The target is subunit 5 of the actin-related protein 2/3 complex from Rhabditida nematodes, part of the machinery that nucleates branched actin filaments.

Target sequence: MAKNMENTSYRKLDVDAYDPEKFEDNEDAETQAVGPDERQVSQLLQSMRLQDALKAALANPPLKTKNQAVKDRATALVTRVLTSFKTSDVENAIQGLDDGEVDLLMKYVYKAMDIQADNATCQYLLSWHAQVCCF

The binder is an 85-residue minibinder that starts as: PSPEERRLIDAVIELFKDLVRIAEENPDDPDFSEEVALRIMRKWLRVALAQAEDREEVKREFRRRIEREFPPDIAEKILRLLDEA

Modelled complex:
Amino acid sequence: MAKNMENTSYRKLDVDAYDPEKFEDNEDAETQAVGPDERQVSQLLQSMRLQDALKAALANPPLKTKNQAVKDRATALVTRVLTSFKTSDVENAIQGLDDGEVDLLMKYVYKAMDIQADNATCQYLLSWHAQVCCF
Amino acid sequence: PSPEERRLIDAVIELFKDLVRIAEENPDDPDFSEEVALRIMRKWLRVALAQAEDREEVKREFRRRIEREFPPDIAEKILRLLDEA
């Protein structure tokens, strides 16, 4: 309860976590533009390793690309993982994430809420939003 | 509204409160701007109204909650979205 009332740290950490200037010399646009490893996430989901799938979906966020389709695909992948959790397991899943992963998850949830129209997915997104905000 | 509709209205109102807070806390982040927040709010009003058995009844409940639970300047913006929905 008190944690979600003080979300200013998410804002600052997120900005500091990705500095485009830091990547200019060493950056491969393909590495940043590709996003999370969809095959790995799918294999983890098929194995019912939901927490591992969530962490994998949060890895390599496509922050450097201007390609909205790549960003939307990453958001869709995260959304697919979120809808695989039982609602009762959501709190424990969030507890297993570090602060950076939680911040990124919240950003994906908001982006998914902007994109999704499917009623069942919307219900899942509202459930995840409620738990992340209370965390 | 039905119990199911009330739960959805509650969840959407809580989402709107969080969107307002996030936009205020991130004034320089284009991914969390007021424009993005209002776009998400517009969509979720439409989602909620599409599921309503009595669309006007659900609109009235949203209006009541928005007027009661948000500052007047913010409530005015959200109410314009509701009227468009």
């Amino acid at each position: 309860m008190a944690k979600n009332m003080e979300n200013t740290s998410y804002r600052k950490l997120d900005v500091d976590a990705y500095d485009p200037e830091k990547f200019e010399d060493n950056e491969d646009a393909e590495t940043q533009a590709v996003g999370p490893d969809e095959r790995q996430v799918s294999q983890l989901l098929q194995s019912m390793r939901l927490q591992d799938a969530l962490k994998a979906a949060l890895a390599n966020p496509p922050l450097k690309t201007k390609n909205q389709a790549v960003k939307d695909r990453a958001t869709a992948l995260v959304t697919r993982v979120l809808t695989s959790f039982k609602t009762s397991d959501v709190e424990n899943a969030i507890q297993g994430l570090d602060d950076g992963e939680v911040d990124l998850l919240m950003k994906y949830v908001y982006k998914a809420m902007d994109i999704q129209a499917d009623n069942a997915t919307c219900q899942y997104l509202l459930s995840w939003h409620a738990q992340v905000c209370c965390f | 509204p039905s119990p199911e509709e009330r739960r959805l209205i509650d969840a959407v109102i809580e989402l709107f409160k969080d969107l307002v807070r996030i936009a205020e806390e991130n004034p320089d982040d284009p991914d969390f701007s007021e424009e993005v927040a209002l776009r998400i709010m517009r969509k979720w009003l439409r989602v909620a109204l599409a599921q309503a058995e009595d669309r006007e009844e659900v609109k009235r409940e949203f209006r009541r909650r928005i007027e009661r639970e948000f500052p007047p300047d913010i409530a005015e913006k959200i109410l314009r979205l509701l009227d468009e929905a």

The site is mostly helical. It combines a nonpolar surface, formed by target Tyr110, Met113, Cys122 and Leu126, with polar neighbours such as Lys107, Asp114, Gln116 and His129. The binder covers it with its first two helices and the loop between them.

All structures and binding effects described here are computed, not measured in a laboratory. Each step applies one or two mutations to the best design so far, the incumbent, and they are kept only if the variant is predicted to bind better.

## Step 1: N26Y and K43H

As far as predicted binding goes, N26Y with K43H is neutral. In the binder's loop, Asn26 has no steady partner, and Tyr26 only grazes target Asp103. On helix 2, Lys43 lies against target Gln116 and hydrogen-bonds to its backbone, whereas His43 rests on target Cys122. One modest interaction may simply replace another, and the starting design remains the incumbent.

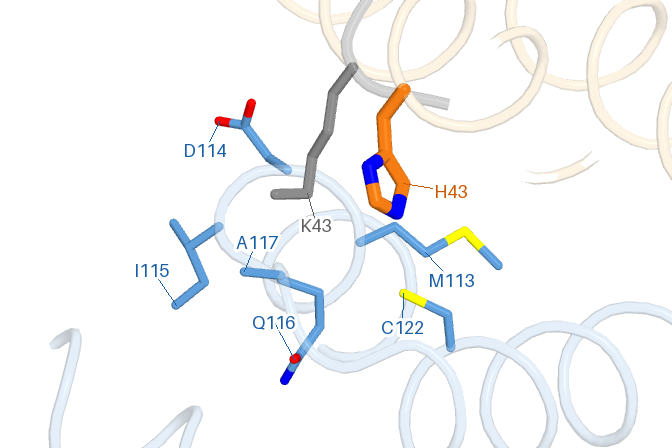
K43H, with the old side chain in gray, the new one in orange, and target residues including Gln116 and Cys122 in blue. Each close-up shows one of several predicted models, with close polar atoms joined by dashes; the description keeps to bonds found in a majority of the models.

## Step 2: D29N

Given D29N, predicted binding stays level. The mutation removes a negative charge from the binder's loop while keeping the side chain's shape. Neither residue makes lasting contact with the target, which probably explains the indifference. Asp29 stays.

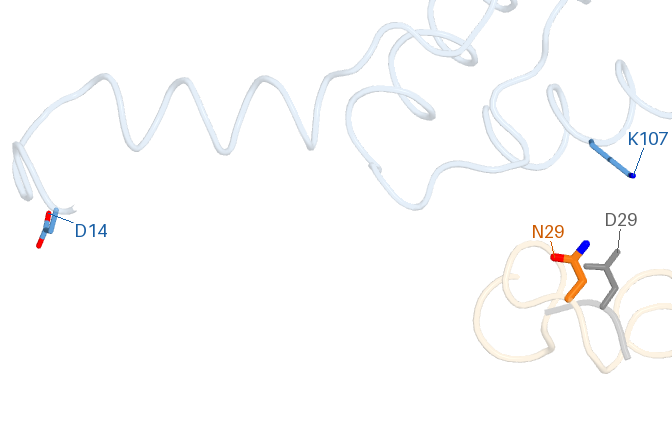
D29N, shown with target Asp14 and Lys107.

## Step 3: A11E

When A11E is introduced, modelled binding is essentially unchanged. Ala11, on helix 1, sits against target Leu126, and glutamate keeps that contact, presumably through its methylene groups. A leucine offers nothing to the added charge. Elsewhere, binder Lys43 stops leaning on target Gln116. The mutation is not kept.

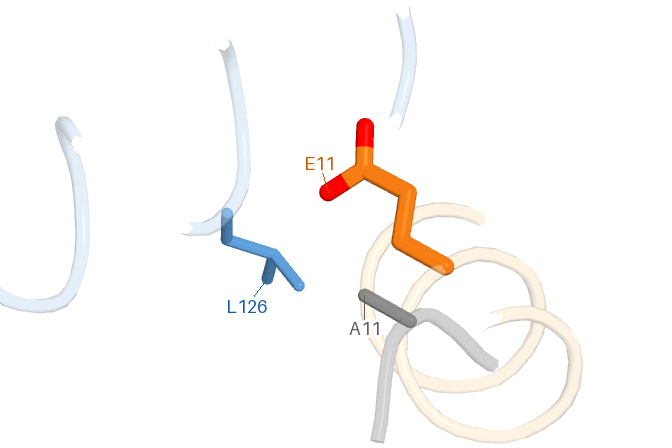
A11E beside target Leu126.

## Step 4: R7V and Q51V

Versus the incumbent, the variant with R7V and Q51V is predicted to be an equally good binder. Position 7 on helix 1 has no steady contact either way, and position 51 on helix 2 only brushes target Gln123 as glutamine or valine. A salt bridge appears between binder Asp31 and target Lys111, without net benefit. The incumbent stands.

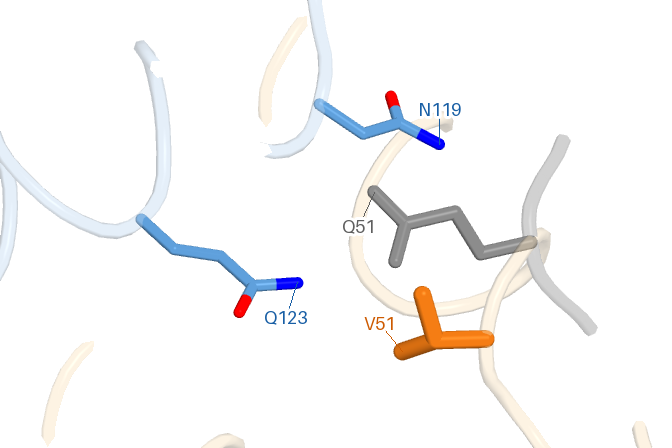
Q51V with target Asn119 and Gln123.

## Step 5: R21H and I40Y

The variant carrying R21H and I40Y is expected to engage the target far less strongly than the incumbent. It cannot be placed reliably on the target, so only the old contacts offer clues. Arg21 on helix 1 has no steady partner, while Ile40 on helix 2 fits against target Met113 and Asp114. A bulky tyrosine may not fit there, although the two effects cannot be separated. Both mutations are discarded.

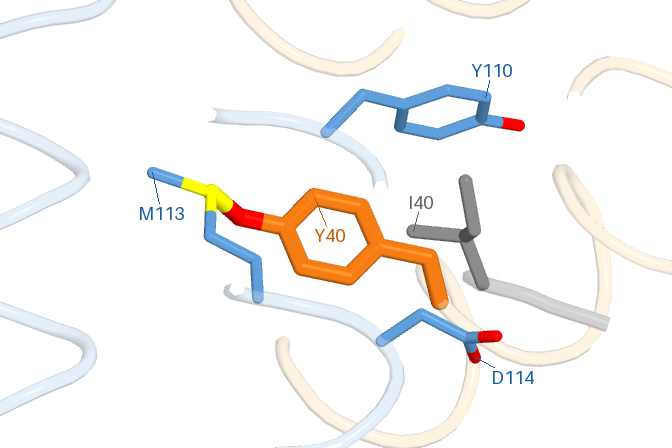
I40Y with target Tyr110, Met113 and Asp114.

## Step 6: E14L and D18S

For predicted binding, E14L with D18S is highly beneficial. Both lie on helix 1. Glu14 scarcely reaches target His129, but Leu14 settles against His129, Ala130 and Cys133, a largely nonpolar patch that suits leucine better than a carboxylate. Binder Asp18 hydrogen-bonds to target Tyr110 and His129; Ser18 keeps the bond to the histidine and rests against the tyrosine.

The pair plausibly extends hydrophobic contact while lowering the cost of stripping water from charged groups, though neither mutation can be credited alone. Binder Asp31 also gains a salt bridge to target Lys111, while binder Leu15 and Lys43 lose their packing against target Leu126 and Gln116, respectively. This variant becomes the incumbent.

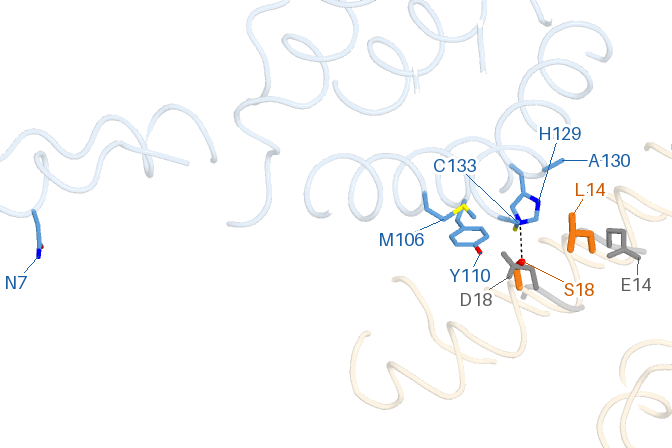
E14L and D18S with target residues including Tyr110, His129, Ala130 and Cys133.

## Step 7: K43M

With K43M, computed binding rises. In the incumbent, Lys43 lies against target Asp114 and hydrogen-bonds to its backbone. Met43 gives this up and only skims target Met113 and Cys122, so its own contacts hardly explain the gain.

The benefit may come from resettling nearby: binder Leu15 now meets target Leu126, binder Val36 meets target Asp114, and binder Ile40 meets target Tyr110, although binder Trp44 loses a hydrogen bond to the backbone of target Met113. K43M is carried forward.

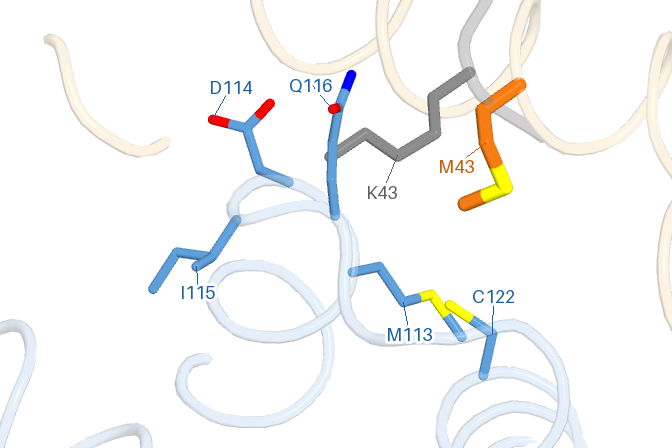
K43M with target residues including Met113, Asp114 and Cys122.

## Step 8: L8V and I22V

When L8V and I22V enter the incumbent, predicted binding is greatly weakened. Both shorten side chains on helix 1. Leu8 lightly touches target Gln123 and Leu126, which Val8 no longer does, while Val22 still meets target Tyr110 as Ile22 does. These small changes do not account for so large a loss, though looser packing at the tyrosine or within the binder could contribute. Neither is kept.

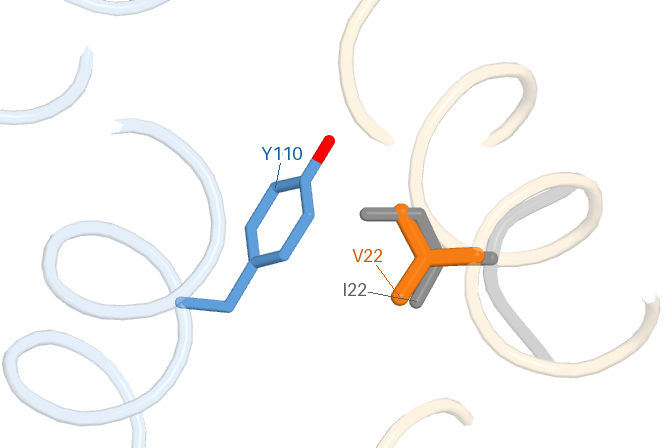
I22V beside target Tyr110.

## Step 9: A11L

Compared with the incumbent, the A11L variant is predicted to be the weaker binder. Leucine contacts target Leu126 just as alanine does and finds no new partner, while binder Ile40 loses touch with target Tyr110. The extra bulk may shift how this incumbent sits on the site. Ala11 stays.

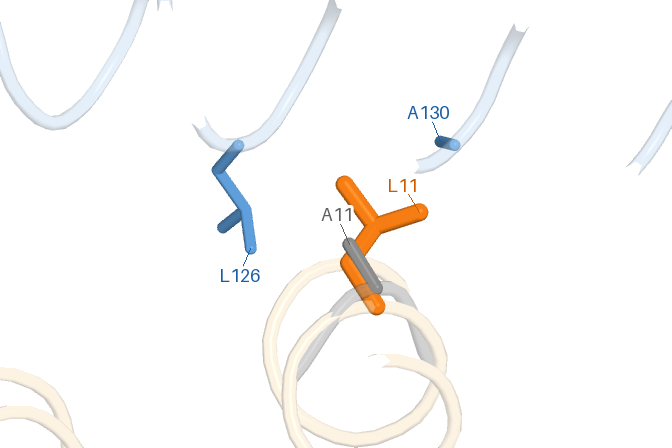
A11L with target Leu126 and Ala130.

## Step 10: D31K and W44V

The variant with D31K and W44V is modelled as engaging the target less strongly than the incumbent. In the loop, Asp31 forms salt bridges with target Lys71 and Lys111; Lys31 reverses the charge and has no steady contact. On helix 2, Trp44 spans target Met113, Cys122, Gln123 and Leu126, whereas the small valine reaches only Leu126.

Nearby contacts shift both ways, with binder Met43 closing in on target Met113 and Cys122 and binder Phe32 leaving target Lys107. Lost charge pairing and lost nonpolar coverage are both plausible causes, and the pair is dropped.

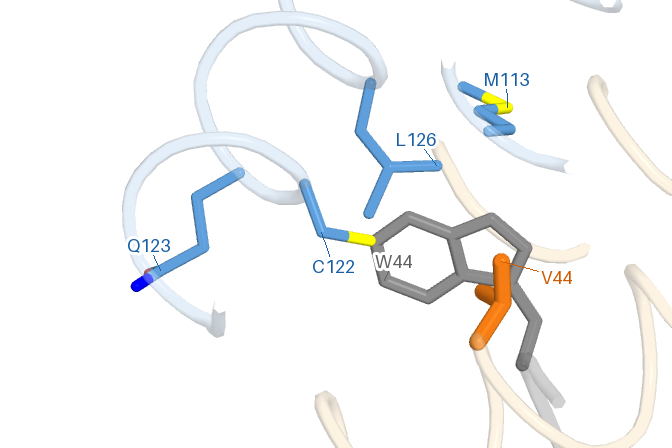
W44V with target Met113, Cys122, Gln123 and Leu126.

## Step 11: I40L and Q51L

In terms of predicted binding, I40L with Q51L is severely detrimental. Leu40 meets the same target residues as Ile40, namely Tyr110, Met113 and Asp114, though binder Val36 loses its contact with Asp114. Further along helix 2, Gln51 grazes target Asn119 and Gln123, and Leu51 only the latter. Leucine's different branching may fit poorly at position 40, but the contacts leave the size of the loss unexplained. The incumbent stands.

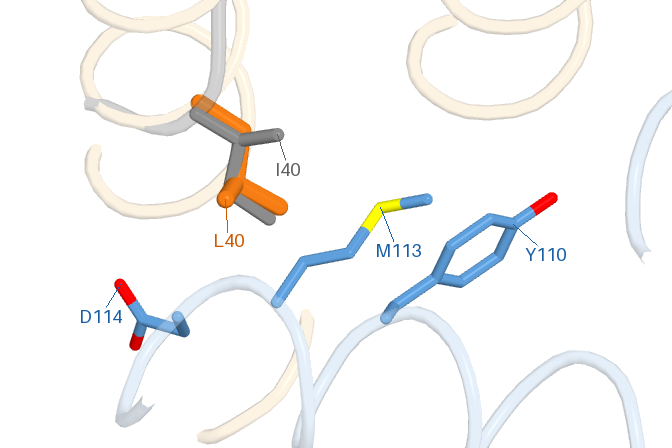
I40L with target Tyr110, Met113 and Asp114.

## Step 12: R21Q and D31I

Given R21Q and D31I, computed binding drops sharply. Position 21 has no steady target contact before or after. Ile31 exchanges the aspartate's salt bridges for packing against target Lys107. Binder Phe32 and Met43 gain contacts, but Leu14 loses target Cys133, and Ser18 loses its hold on target His129. This suggests a disturbance along helix 1, which either mutation could cause. Both are rejected.

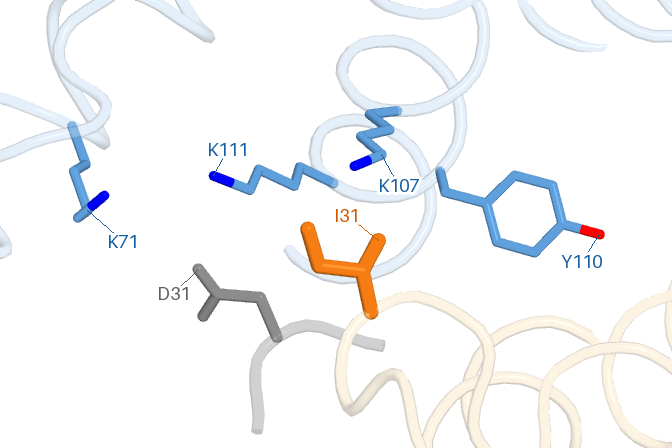
D31I with target Lys71, Lys107, Tyr110 and Lys111.

## Step 13: Q51I

Introducing Q51I weakens predicted binding. The glutamine's light contacts with target Asn119 and Gln123 disappear, and isoleucine makes no steady ones. An amide may suit this polar edge, but valine is tolerated alongside R7V in step 4, so polarity alone is an incomplete explanation. Gln51 stays.

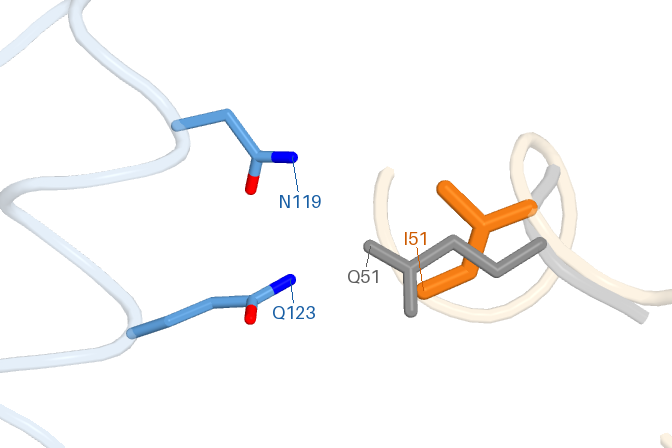
Q51I with target Asn119 and Gln123.

## Step 14: M43K and W44F

Versus the incumbent, the variant with M43K and W44F is predicted to be the stronger binder. Where Met43 makes only glancing contact, the restored lysine hydrogen-bonds to the backbone of target Met113, Asp114 and Gln116 and lies against Gln116 and Cys122. Its ammonium group suits the carbonyls typically exposed where a helix ends. Phe44 keeps the tryptophan's contacts with target Met113, Cys122 and Leu126 but gives up Gln123, and binder Ile40 leaves target Tyr110.

Since replacing lysine helps in step 7, its value seems to depend on its neighbour, and the smaller ring may give it room to reach the backbone. The variant differs from the step 6 design only by W44F, which supports that reading. Both mutations are carried forward.

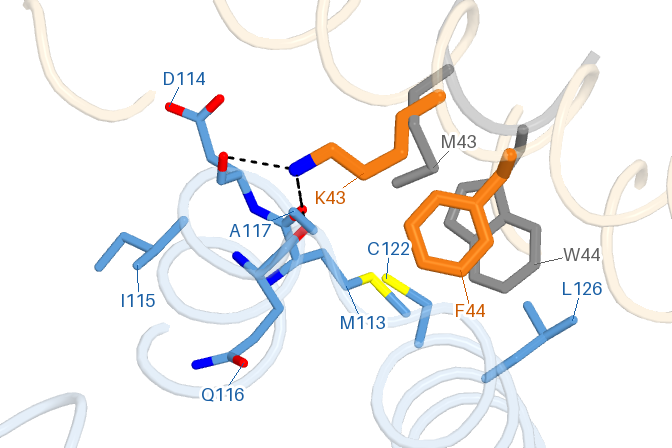
M43K and W44F with target residues including Met113, Asp114, Gln116, Cys122 and Leu126.

## Step 15: L19F and D31H

The variant with L19F and D31H is expected to engage the target about as strongly as the incumbent. On helix 1, Phe19 rests on target Tyr110 as Leu19 does. His31 forfeits the salt bridge to target Lys111, and binder Ser18 loses its hydrogen bond to target His129. Either these polar links are dispensable here or the larger ring compensates. Neither mutation is kept.

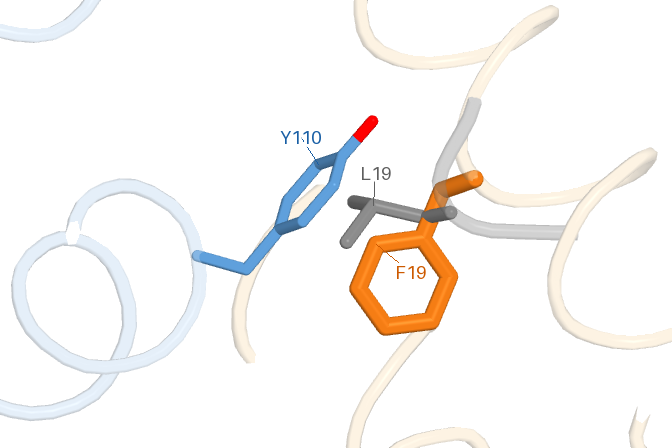
L19F beside target Tyr110.

## Step 16: L8Q

As far as modelled binding goes, L8Q is neutral. Leu8 just brushes target Leu126, whereas Gln8 hydrogen-bonds to target Gln123. A bond at the edge of an interface competes with water, which may be why it adds nothing. The tolerance also hints that losing Leu8's contacts is not the main trouble in step 8. The incumbent is unchanged.

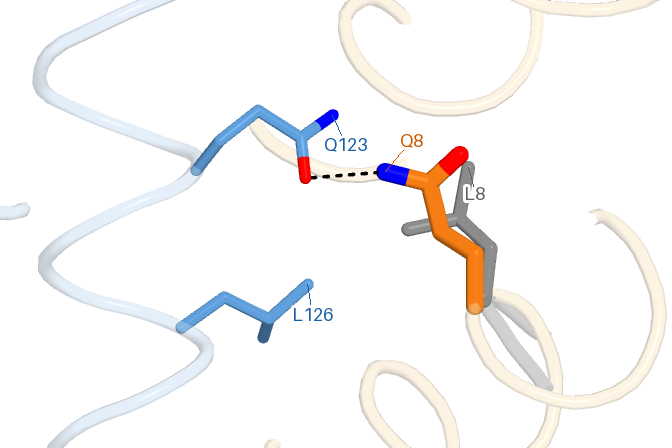
L8Q with target Gln123 and Leu126.

## Step 17: A11L

With A11L in the present incumbent, predicted binding holds level. Alanine and leucine again both contact target Leu126. The same mutation is harmful in step 9, so the changes at binder positions 43 and 44 apparently make its bulk easier to accommodate. It still brings no gain, and Ala11 stays.

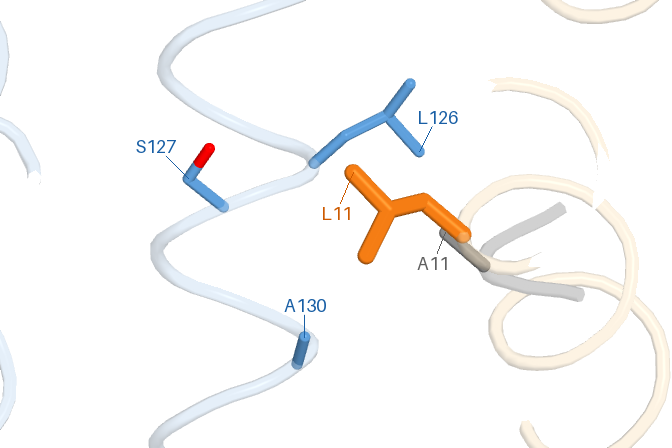
A11L with target Leu126, Ser127 and Ala130.

## Step 18: L15T and I40N

When L15T and I40N are introduced, predicted binding is much weaker. Leu15 on helix 1 spans target Tyr110, Met113, Leu126 and His129; threonine adds a hydrogen bond to His129 but abandons Met113 and Leu126. On helix 2, Asn40 hydrogen-bonds to the backbone of target Tyr110 and Asp114 but loses the isoleucine's contact with Met113.

Binder Ala11 and Phe44 also part from target Leu126 and Cys122, respectively. The new polar bonds probably cannot repay the lost hydrophobic packing, and the pair is discarded.

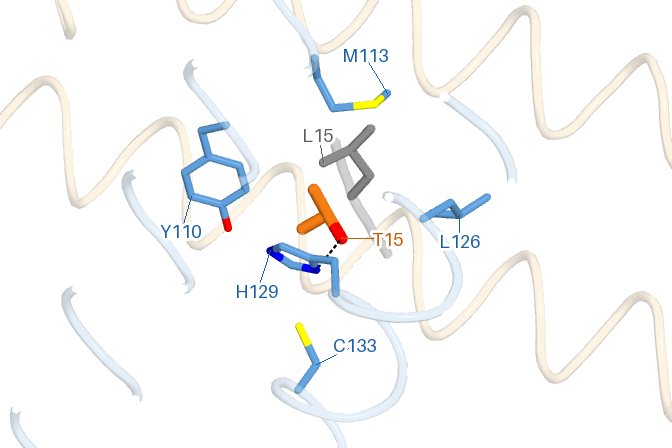
L15T with target Tyr110, Met113, Leu126, His129 and Cys133.

## What the predictions favor

The best design is the step 14 variant, which carries E14L, D18S and W44F and is predicted to bind far better than the start.

Final sequence: PSPEERRLIDAVILLFKSLVRIAEENPDDPDFSEEVALRIMRKFLRVALAQAEDREEVKREFRRRIEREFPPDIAEKILRLLDEA

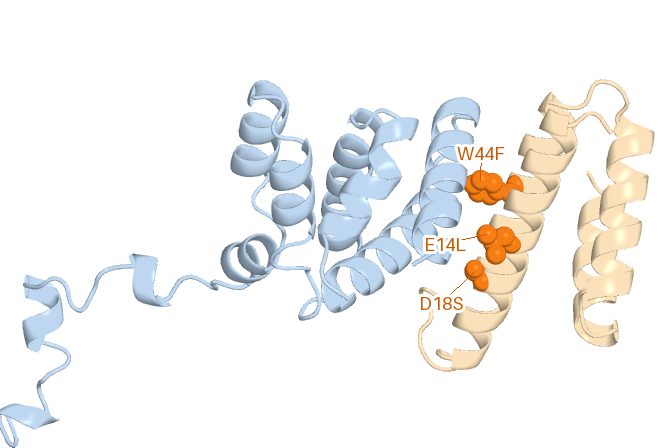
The whole final complex, with the target in pale blue, the binder in pale orange, and side chains that differ from the start as orange spheres.

The predictions favor a close-fitting hydrophobic core over target Tyr110, Met113, Cys122 and Leu126. Binder Leu15, Ile40 and Phe44 form its centre, while Leu19, Ile22 and Phe32 surround the tyrosine. On helix 1, they favor a nonpolar Leu14 reaching target Ala130 and Cys133, together with a small, neutral Ser18 bonding to target His129. On helix 2, they favor phenylalanine at 44 beside a lysine at 43 that can reach the target's backbone.

Around this core, binder Arg39 pairs with target Asp114 and binder Asp31 with target Lys111. The former is untested, and the latter can be lost without net cost in at least one setting. Alanine suffices at binder position 11, and nothing tried improves on glutamine at 51.

The changes to avoid are polar residues in the core, smaller side chains at binder position 22, a residue as small as valine at 44, and any of the tested replacements for Ile40. Arg21 also deserves caution despite lacking a steady target contact, since both variants that replace it fare far worse. These warnings all come from paired mutations, so individual blame is uncertain. Overall, the predictions favor preserving the core's shape and extending its nonpolar edge, with hydrogen bonds added where they leave that core intact.